# Side-chain changes in a minibinder against a DUF4352 protein

The site on this DUF4352 domain-containing protein from Lactobacillales posed a mixed chemical problem. Much of it lay in loops where methionine and tryptophan sat among charged residues, so a binder had to cover nonpolar surface without stranding charges away from water. Changes to a 64-residue helical minibinder were tried in succession, each trial building on the best design so far, termed the reference. All structures and binding effects described here were computed, not measured.

Target sequence: MKKIITAGVTVMALTLAGCSNTNTSKNSTKTTVTKKANINTDKTVKINKTSTAYGPLKFKLKSIRYETVENKKSNYTDAEYNISGKLNKKYYRATLNLVLENSGTKPIDLSMGTRTYTVDSGIGFPTHGSTEGGALEEVISTLQPKSKINFPVYLISNNKFTANHLKISFDGLWGPKDMESIADSGSAEIK

Starting binder and first reference: MTKYEKNELKFEMFQYFMQLLKEHGDKAKIIKEYYQKVMDAIENDKSYDEIDKLLDELEELLKQ

Modelled complex:
């Protein structure tokens, strides 16, 4: 436990908020089954464009679903803790329908490293280090050589945005074993 | 742990071990060995105490 603190336990403790629901708080176990977000689809935009290459990676942005989320007196959701702490009661979400392709010969472990999703306005949505919005990647797994995966991503913000010209910046690519570096920092983008 | 909680812990451990490699490059073999032990422990739902024990063992080895 204490050593994990030196590695940023704050995030760890926050992602384990569900564990704190065990057996003690008689009032909070029903938390607000009455508290649910209203999620309204504002529009869906077809894009169907493939990015430039970043090392062995390309992405295809198939579509974007824009949504308005209204939290009825809720503080934040467990699943989005690292970015939900300062979200307004009404905030905006875009679901990026992405496909990632690894055309290389080595497996890539996407849990090793960070990404920033830069939208049309030039604002970046980081996977880590933001409390006012950011990017939440639903599927983090090893991307096998010569393969593609569906890679849905939520971009979340207190302000409206569009992401038709998406850029994804990577701090690097690493393999699943021996901390093997596959690529230095770089980016892939759709113009 | 949930899948995304595991991914967050793996990310934090990756960052920590990258810093160890930077600081103790001459001990890269043992650092990478413990990295794999920690990643396997996370993937196999070992307790935080078990993971902390691995980190304590590595810290002792890095002092030698």

## Trial 1: E8D, K10A, E12D and Y35E

For this binder, E8D, K10A, E12D and Y35E together were predicted to hinder binding severely. In the reference, binder E8 hydrogen-bonded to target H128, K10 formed a salt bridge with target D109, E12 lay against target G8 and V11, and Y35 met target M112 and M179. The variant could not be placed reliably. Deleting a salt bridge and putting charge beside methionines were plausible, but inseparable, costs.

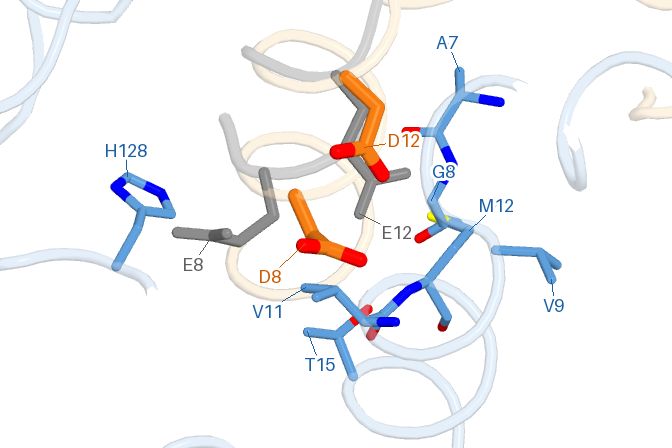
E12D and E8D overlaid on the reference pose near target G8, V11 and H128, with old side chains gray, new ones orange and target residues blue. Each close-up shows one of several predicted models, with close polar atoms joined by dashes; the discussion ignores those that don't recur across predictions.

## Trial 2: F14M and M18L

Computation placed F14M with M18L below the reference. On binder helix 1, F14 had packed against target M112, W174 and M179, and M18 against target M179. No dependable pose emerged. Both replacements were nonpolar, suggesting that shape mattered here as well as hydrophobicity.

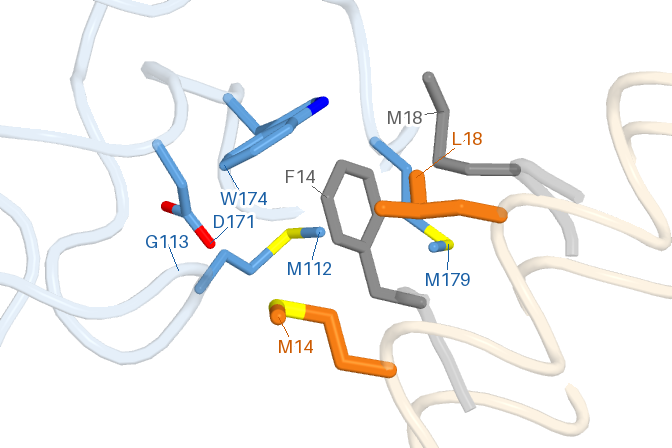
F14M and M18L with target M112, W174 and M179.

## Trial 3: E12K and L21Y

Had the binder taken on E12K and L21Y, the predicted result would have been little change in binding. Binder position 12 traded target G8 and V11 for V9, while Y21 only grazed target M179, against which the leucine had rested. Binder F14 also lost that methionine. The charge reversal and larger ring seemed tolerated, but were not kept.

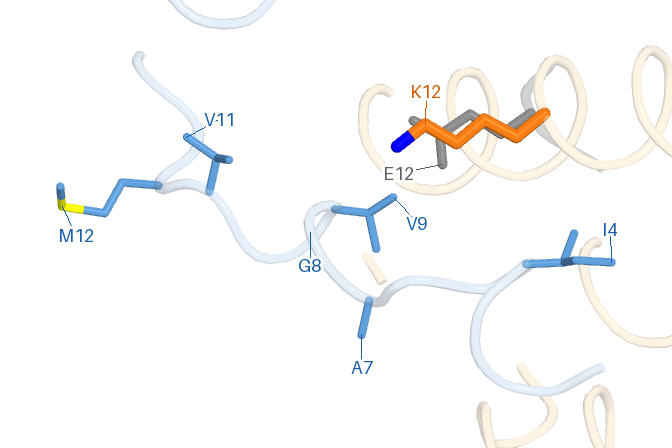
E12K with target G8, V9 and V11.

## Trial 4: Y4D, Y35Q, Y48Q and E59R

The variant with Y4D, Y35Q, Y48Q and E59R was expected to bind far more weakly than the reference. Binder Y35 had covered target M112 and M179, and Y48 target M12, whereas Y4 and E59 had only brushed target D78 and K3, respectively. The new arrangement was uncertain, but removing aromatic surface from the methionines may have contributed.

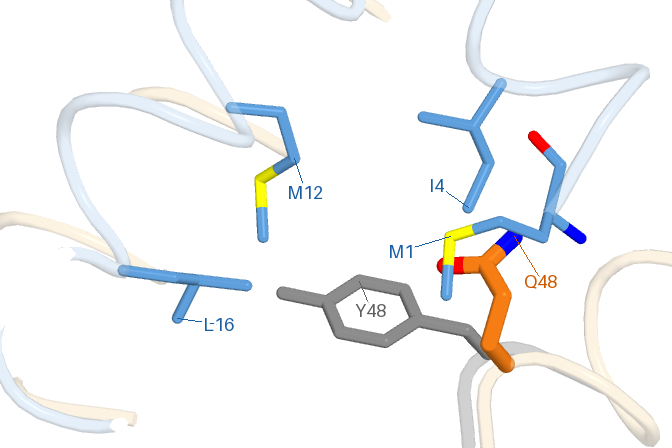
Y48Q overlaid on the reference pose near target M1, I4, M12 and L16.

## Trial 5: F14N and Y16R

F14N and Y16R were predicted to hinder binding greatly. Binder F14 had occupied the target patch of M112, W174 and M179, and Y16 had rested on target A7. No trustworthy complex was obtained. A small amide and a charged arginine probably made poor substitutes for rings on nonpolar surface.

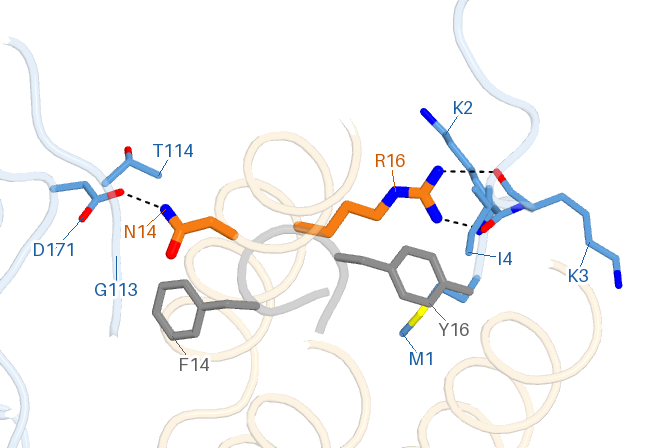
F14N and Y16R with target M1, I4, G113 and T114.

## Trial 6: L9G

Modelling placed L9G about level with the reference, which was retained. Binder L9, in helix 1, had packed against target M12, which glycine scarcely reached. That packing therefore appeared dispensable.

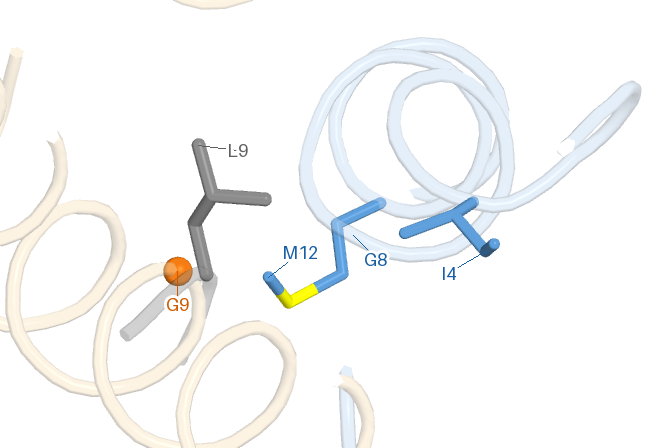
L9G with target I4, G8 and M12.

## Trial 7: Y35K

Adopting Y35K would have brought a predicted loss of binding. The tyrosine on binder helix 2 had lain against target M112 and M179, and the lysine variant had no well-defined pose. This isolated change suggested that the methionines preferred a ring to a flexible, charged chain, consistent with the earlier variants containing Y35E and Y35Q.

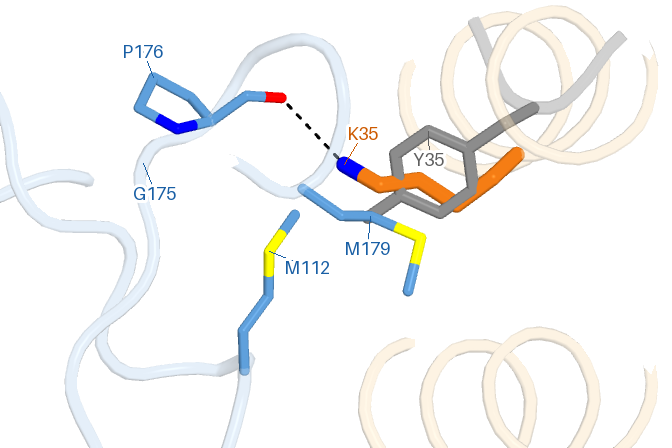
Y35K with target M112, P176 and M179.

## Trial 8: F14M, M18F, Y48F and L55S

With F14M, M18F, Y48F and L55S, the binder was expected to hold the target much more weakly. Binder F14 and M18 had shared target M179, while on helix 3, Y48 met target M12 and L55 skimmed target I4. The new contacts could not be assigned. A ring at binder position 18 apparently did not replace the one lost at 14, although the helix 3 changes confounded that reading.

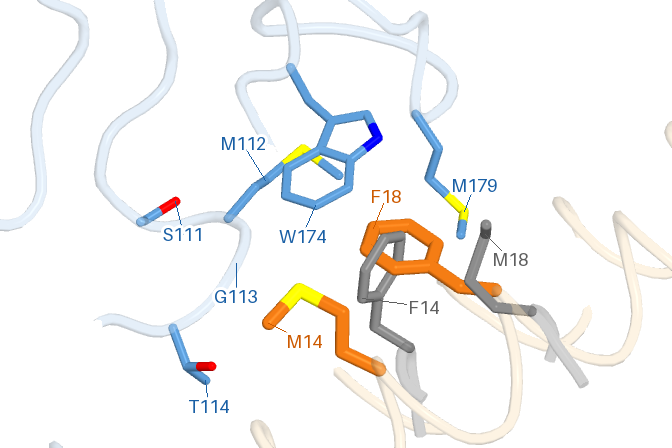
F14M and M18F with target M112, W174 and M179.

## Trial 9: E8P and L9A

For this binder, E8P with L9A hindered predicted binding. Binder E8 had contacted target V11 and H128, and L9 target M12; the variant's placement was unresolved. Because glycine had been tolerated at position 9, the likelier cause was proline, which lacks the backbone amide hydrogen that a helix needs.

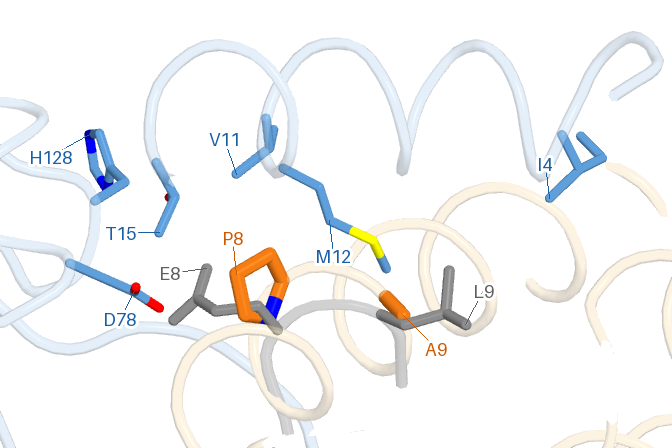
E8P and L9A with target V11, M12 and H128.

## Trial 10: Y35F

Computation placed Y35F above the reference, and the change was carried forward. Phenylalanine kept the packing against target M112 and M179. Elsewhere, binder Y4 gained contact with target Y81, and binder D52 with target I4. Removing the hydroxyl while preserving the ring plausibly lowered the cost of burial beside the methionines.

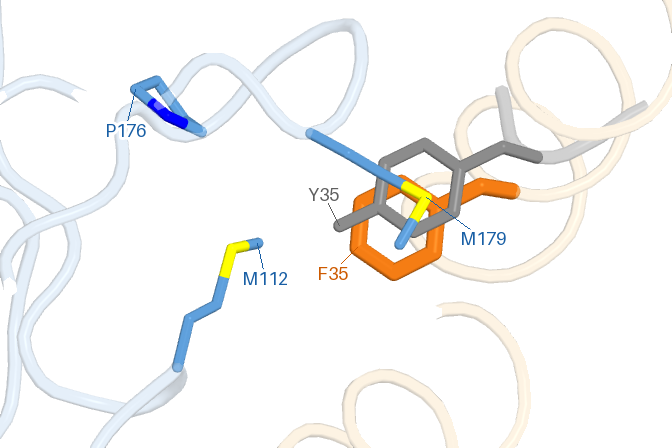
Y35F with target M112, P176 and M179.

## Trial 11: F11Y and N44D

Had the binder taken on F11Y and N44D, the modelled result would have been a loss of binding. Binder F11, on helix 1, had lain against target G113, T114 and H128; tyrosine kept the latter two. Binder Y4 lost target Y81, and binder Y48 gained target L16. Position 44 of the binder had no persistent target contact in either form, so altered ring packing was a possible but unisolated cause.

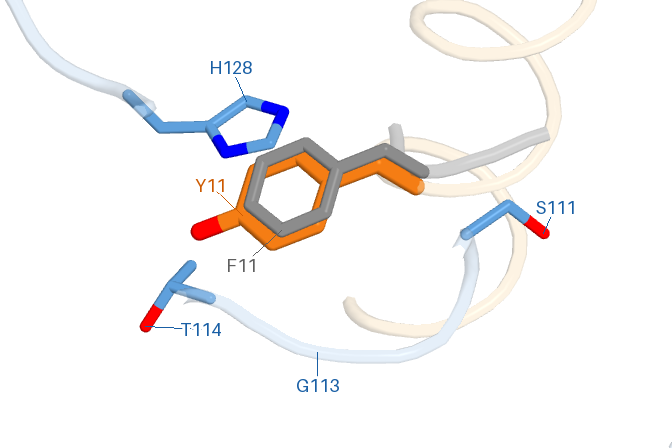
F11Y with target G113, T114 and H128.

## Trial 12: F11Q and M18W

The F11Q and M18W variant was expected to bind more weakly than the reference. Binder Q11 hydrogen-bonded to the target G113 backbone and retained T114 but not H128, while binder W18 reached target W174 as well as M179. The binder shifted, losing contacts that included its K10 salt bridge to target D109 and its M39 packing against target M112. The local gains apparently did not repay these losses.

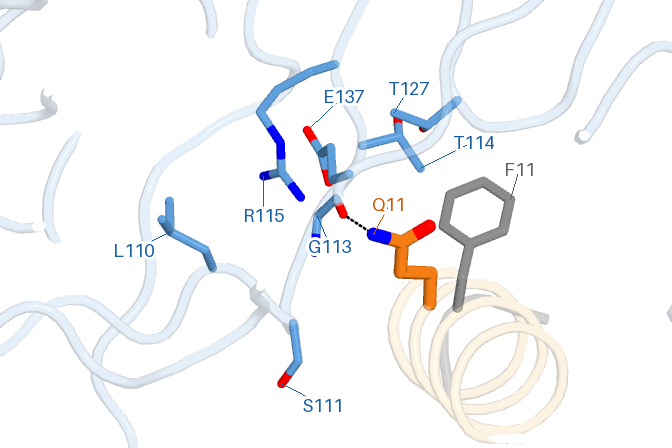
F11Q with target S111, G113 and T114.

## Trial 13: F11Y, K29D, Q36A and Y48D

Together, F11Y, K29D, Q36A and Y48D were predicted to help binding, and all entered the reference. Binder Y11 kept target G113, T114 and H128, and position 29 still had no lasting target contact. Binder A36 barely reached target K177, where glutamine had packed, and position 48 exchanged a glancing contact with target M12 for one with I5.

In the shifted pose, binder K32 left target D178 for a salt bridge with E180, binder N7 hydrogen-bonded to target S111, and binder F35 reached target K177. Binder Y4 and F14 lost target Y81 and M179, respectively. The new polar pairings may have supplied the benefit, but no single change could be credited, particularly as F11Y had fared worse alongside N44D.

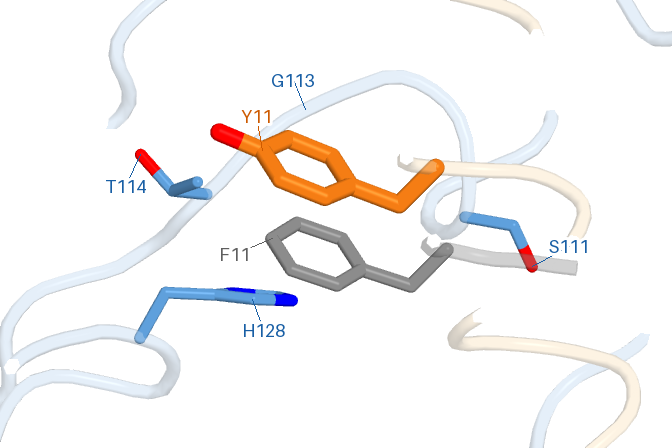
F11Y with target S111, G113, T114 and H128.

## Trial 14: D40S

Modelling placed D40S far below the reference. Binder D40, on helix 2, had packed against target K177 and formed a salt bridge with it, whereas serine held no stable contact. The binder moved, its N7 losing target S111 and its M39 losing target M112, although its Y4 and F14 gained contacts. The charge pair thus appeared to anchor helix 2.

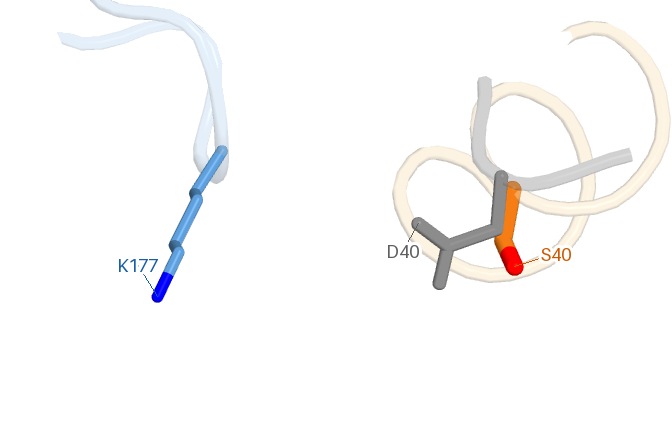
D40S with target K177.

## Trial 15: F14D, F17L, L21A and I31M

Adopting F14D, F17L, L21A and I31M would have caused a large predicted loss of binding. Binder F14 had contacted target M112 and W174, while binder F17, L21 and, marginally, I31 bordered target M179. No credible pose was found. Charge in the nonpolar patch and smaller side chains around it probably undermined the cluster.

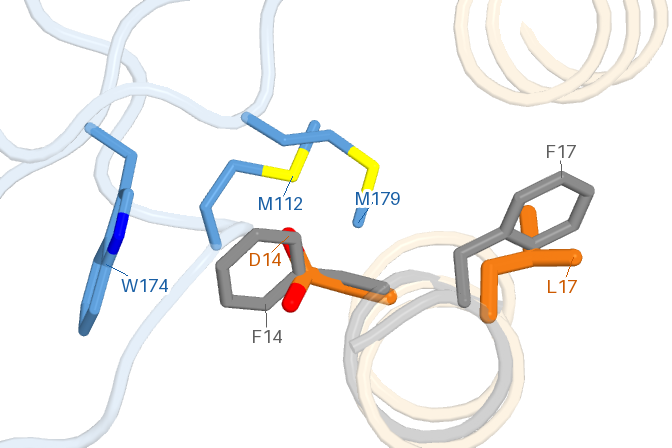
F14D and F17L overlaid on the reference pose near target M112, W174 and M179.

## Trial 16: E8W

The E8W variant was expected to bind about as tightly as the reference and was not kept. The hydrogen bond to target H128 gave way to packing against target M12 and H128, and binder F14 regained target M179. Added nonpolar contact may have offset the lost polar one.

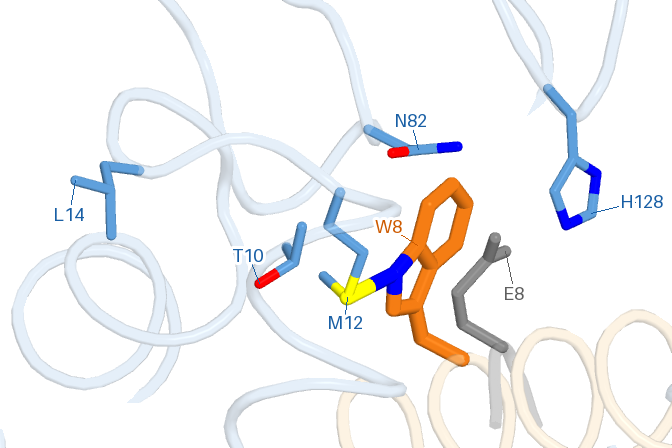
E8W with target M12 and H128.

## Trial 17: M39I and L55M

For this binder, M39I with L55M helped predicted binding, and both were carried forward. On helix 2, binder I39 kept target M112 and added K177, while binder position 55 still only grazed target I4. Binder E43 gained a salt bridge to target K177 and binder F14 recovered target M179, although the bond from binder N7 to target S111 was lost. The contacts suggested a closer fit of the branched isoleucine, but neither change was tested alone.

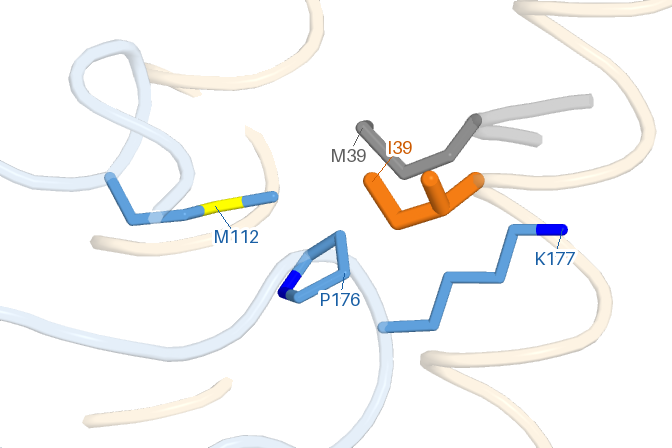
M39I with target M112, P176 and K177.

## Trial 18: L58V

Computation placed L58V roughly level with the reference, and it was not adopted. Neither leucine nor valine at this helix 3 position made sustained contact with the target, which probably explained the indifference.

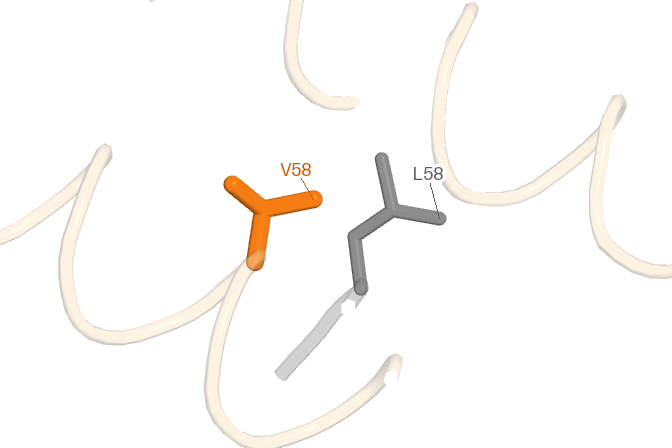
L58V, with no target residue near enough to be drawn.

## The final design and what the predictions favored

The best design came from trial 17 and carried F11Y, K29D, Y35F, Q36A, M39I, Y48D and L55M. It was predicted to bind far better than the start, with a confidently modelled interface.

Final sequence: MTKYEKNELKYEMFQYFMQLLKEHGDKADIIKEYFAKVIDAIENDKSDDEIDKLMDELEELLKQ

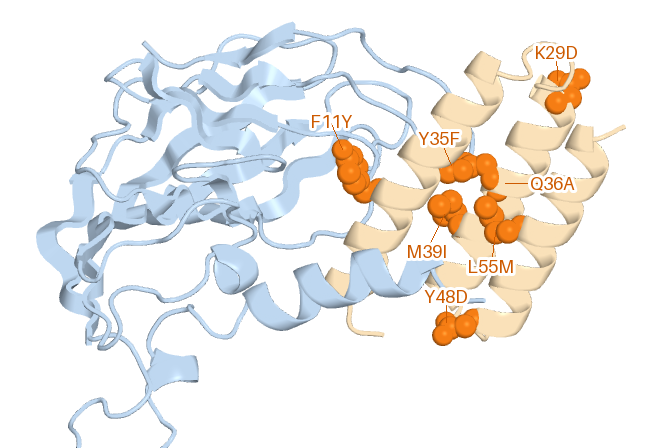
The final complex, with the target pale blue, the binder pale orange and side chains differing from the start as orange spheres.

The predictions favored nonpolar cover over target M112, W174 and M179, supplied by phenylalanines at binder positions 14 and 35 and supported by F17, M18, L21 and I39. An aromatic ring at binder position 11 suited target G113, T114 and H128, with no clear preference for tyrosine over phenylalanine. Complementary charges bordered this core: binder D40 and E43 paired with target K177, binder K32 with target E180, and binder K10 with target D109. Of these, only D40 was tested alone.

Binder positions 9, 12 and 58 appeared permissive, and position 8 accepted tryptophan. The predictions argued against polar or charged residues at binder positions 14 and 35, loss of the ring at 14, removal of the carboxylate at 40 and proline within helix 1, although the evidence on position 14 and proline came only from combined changes.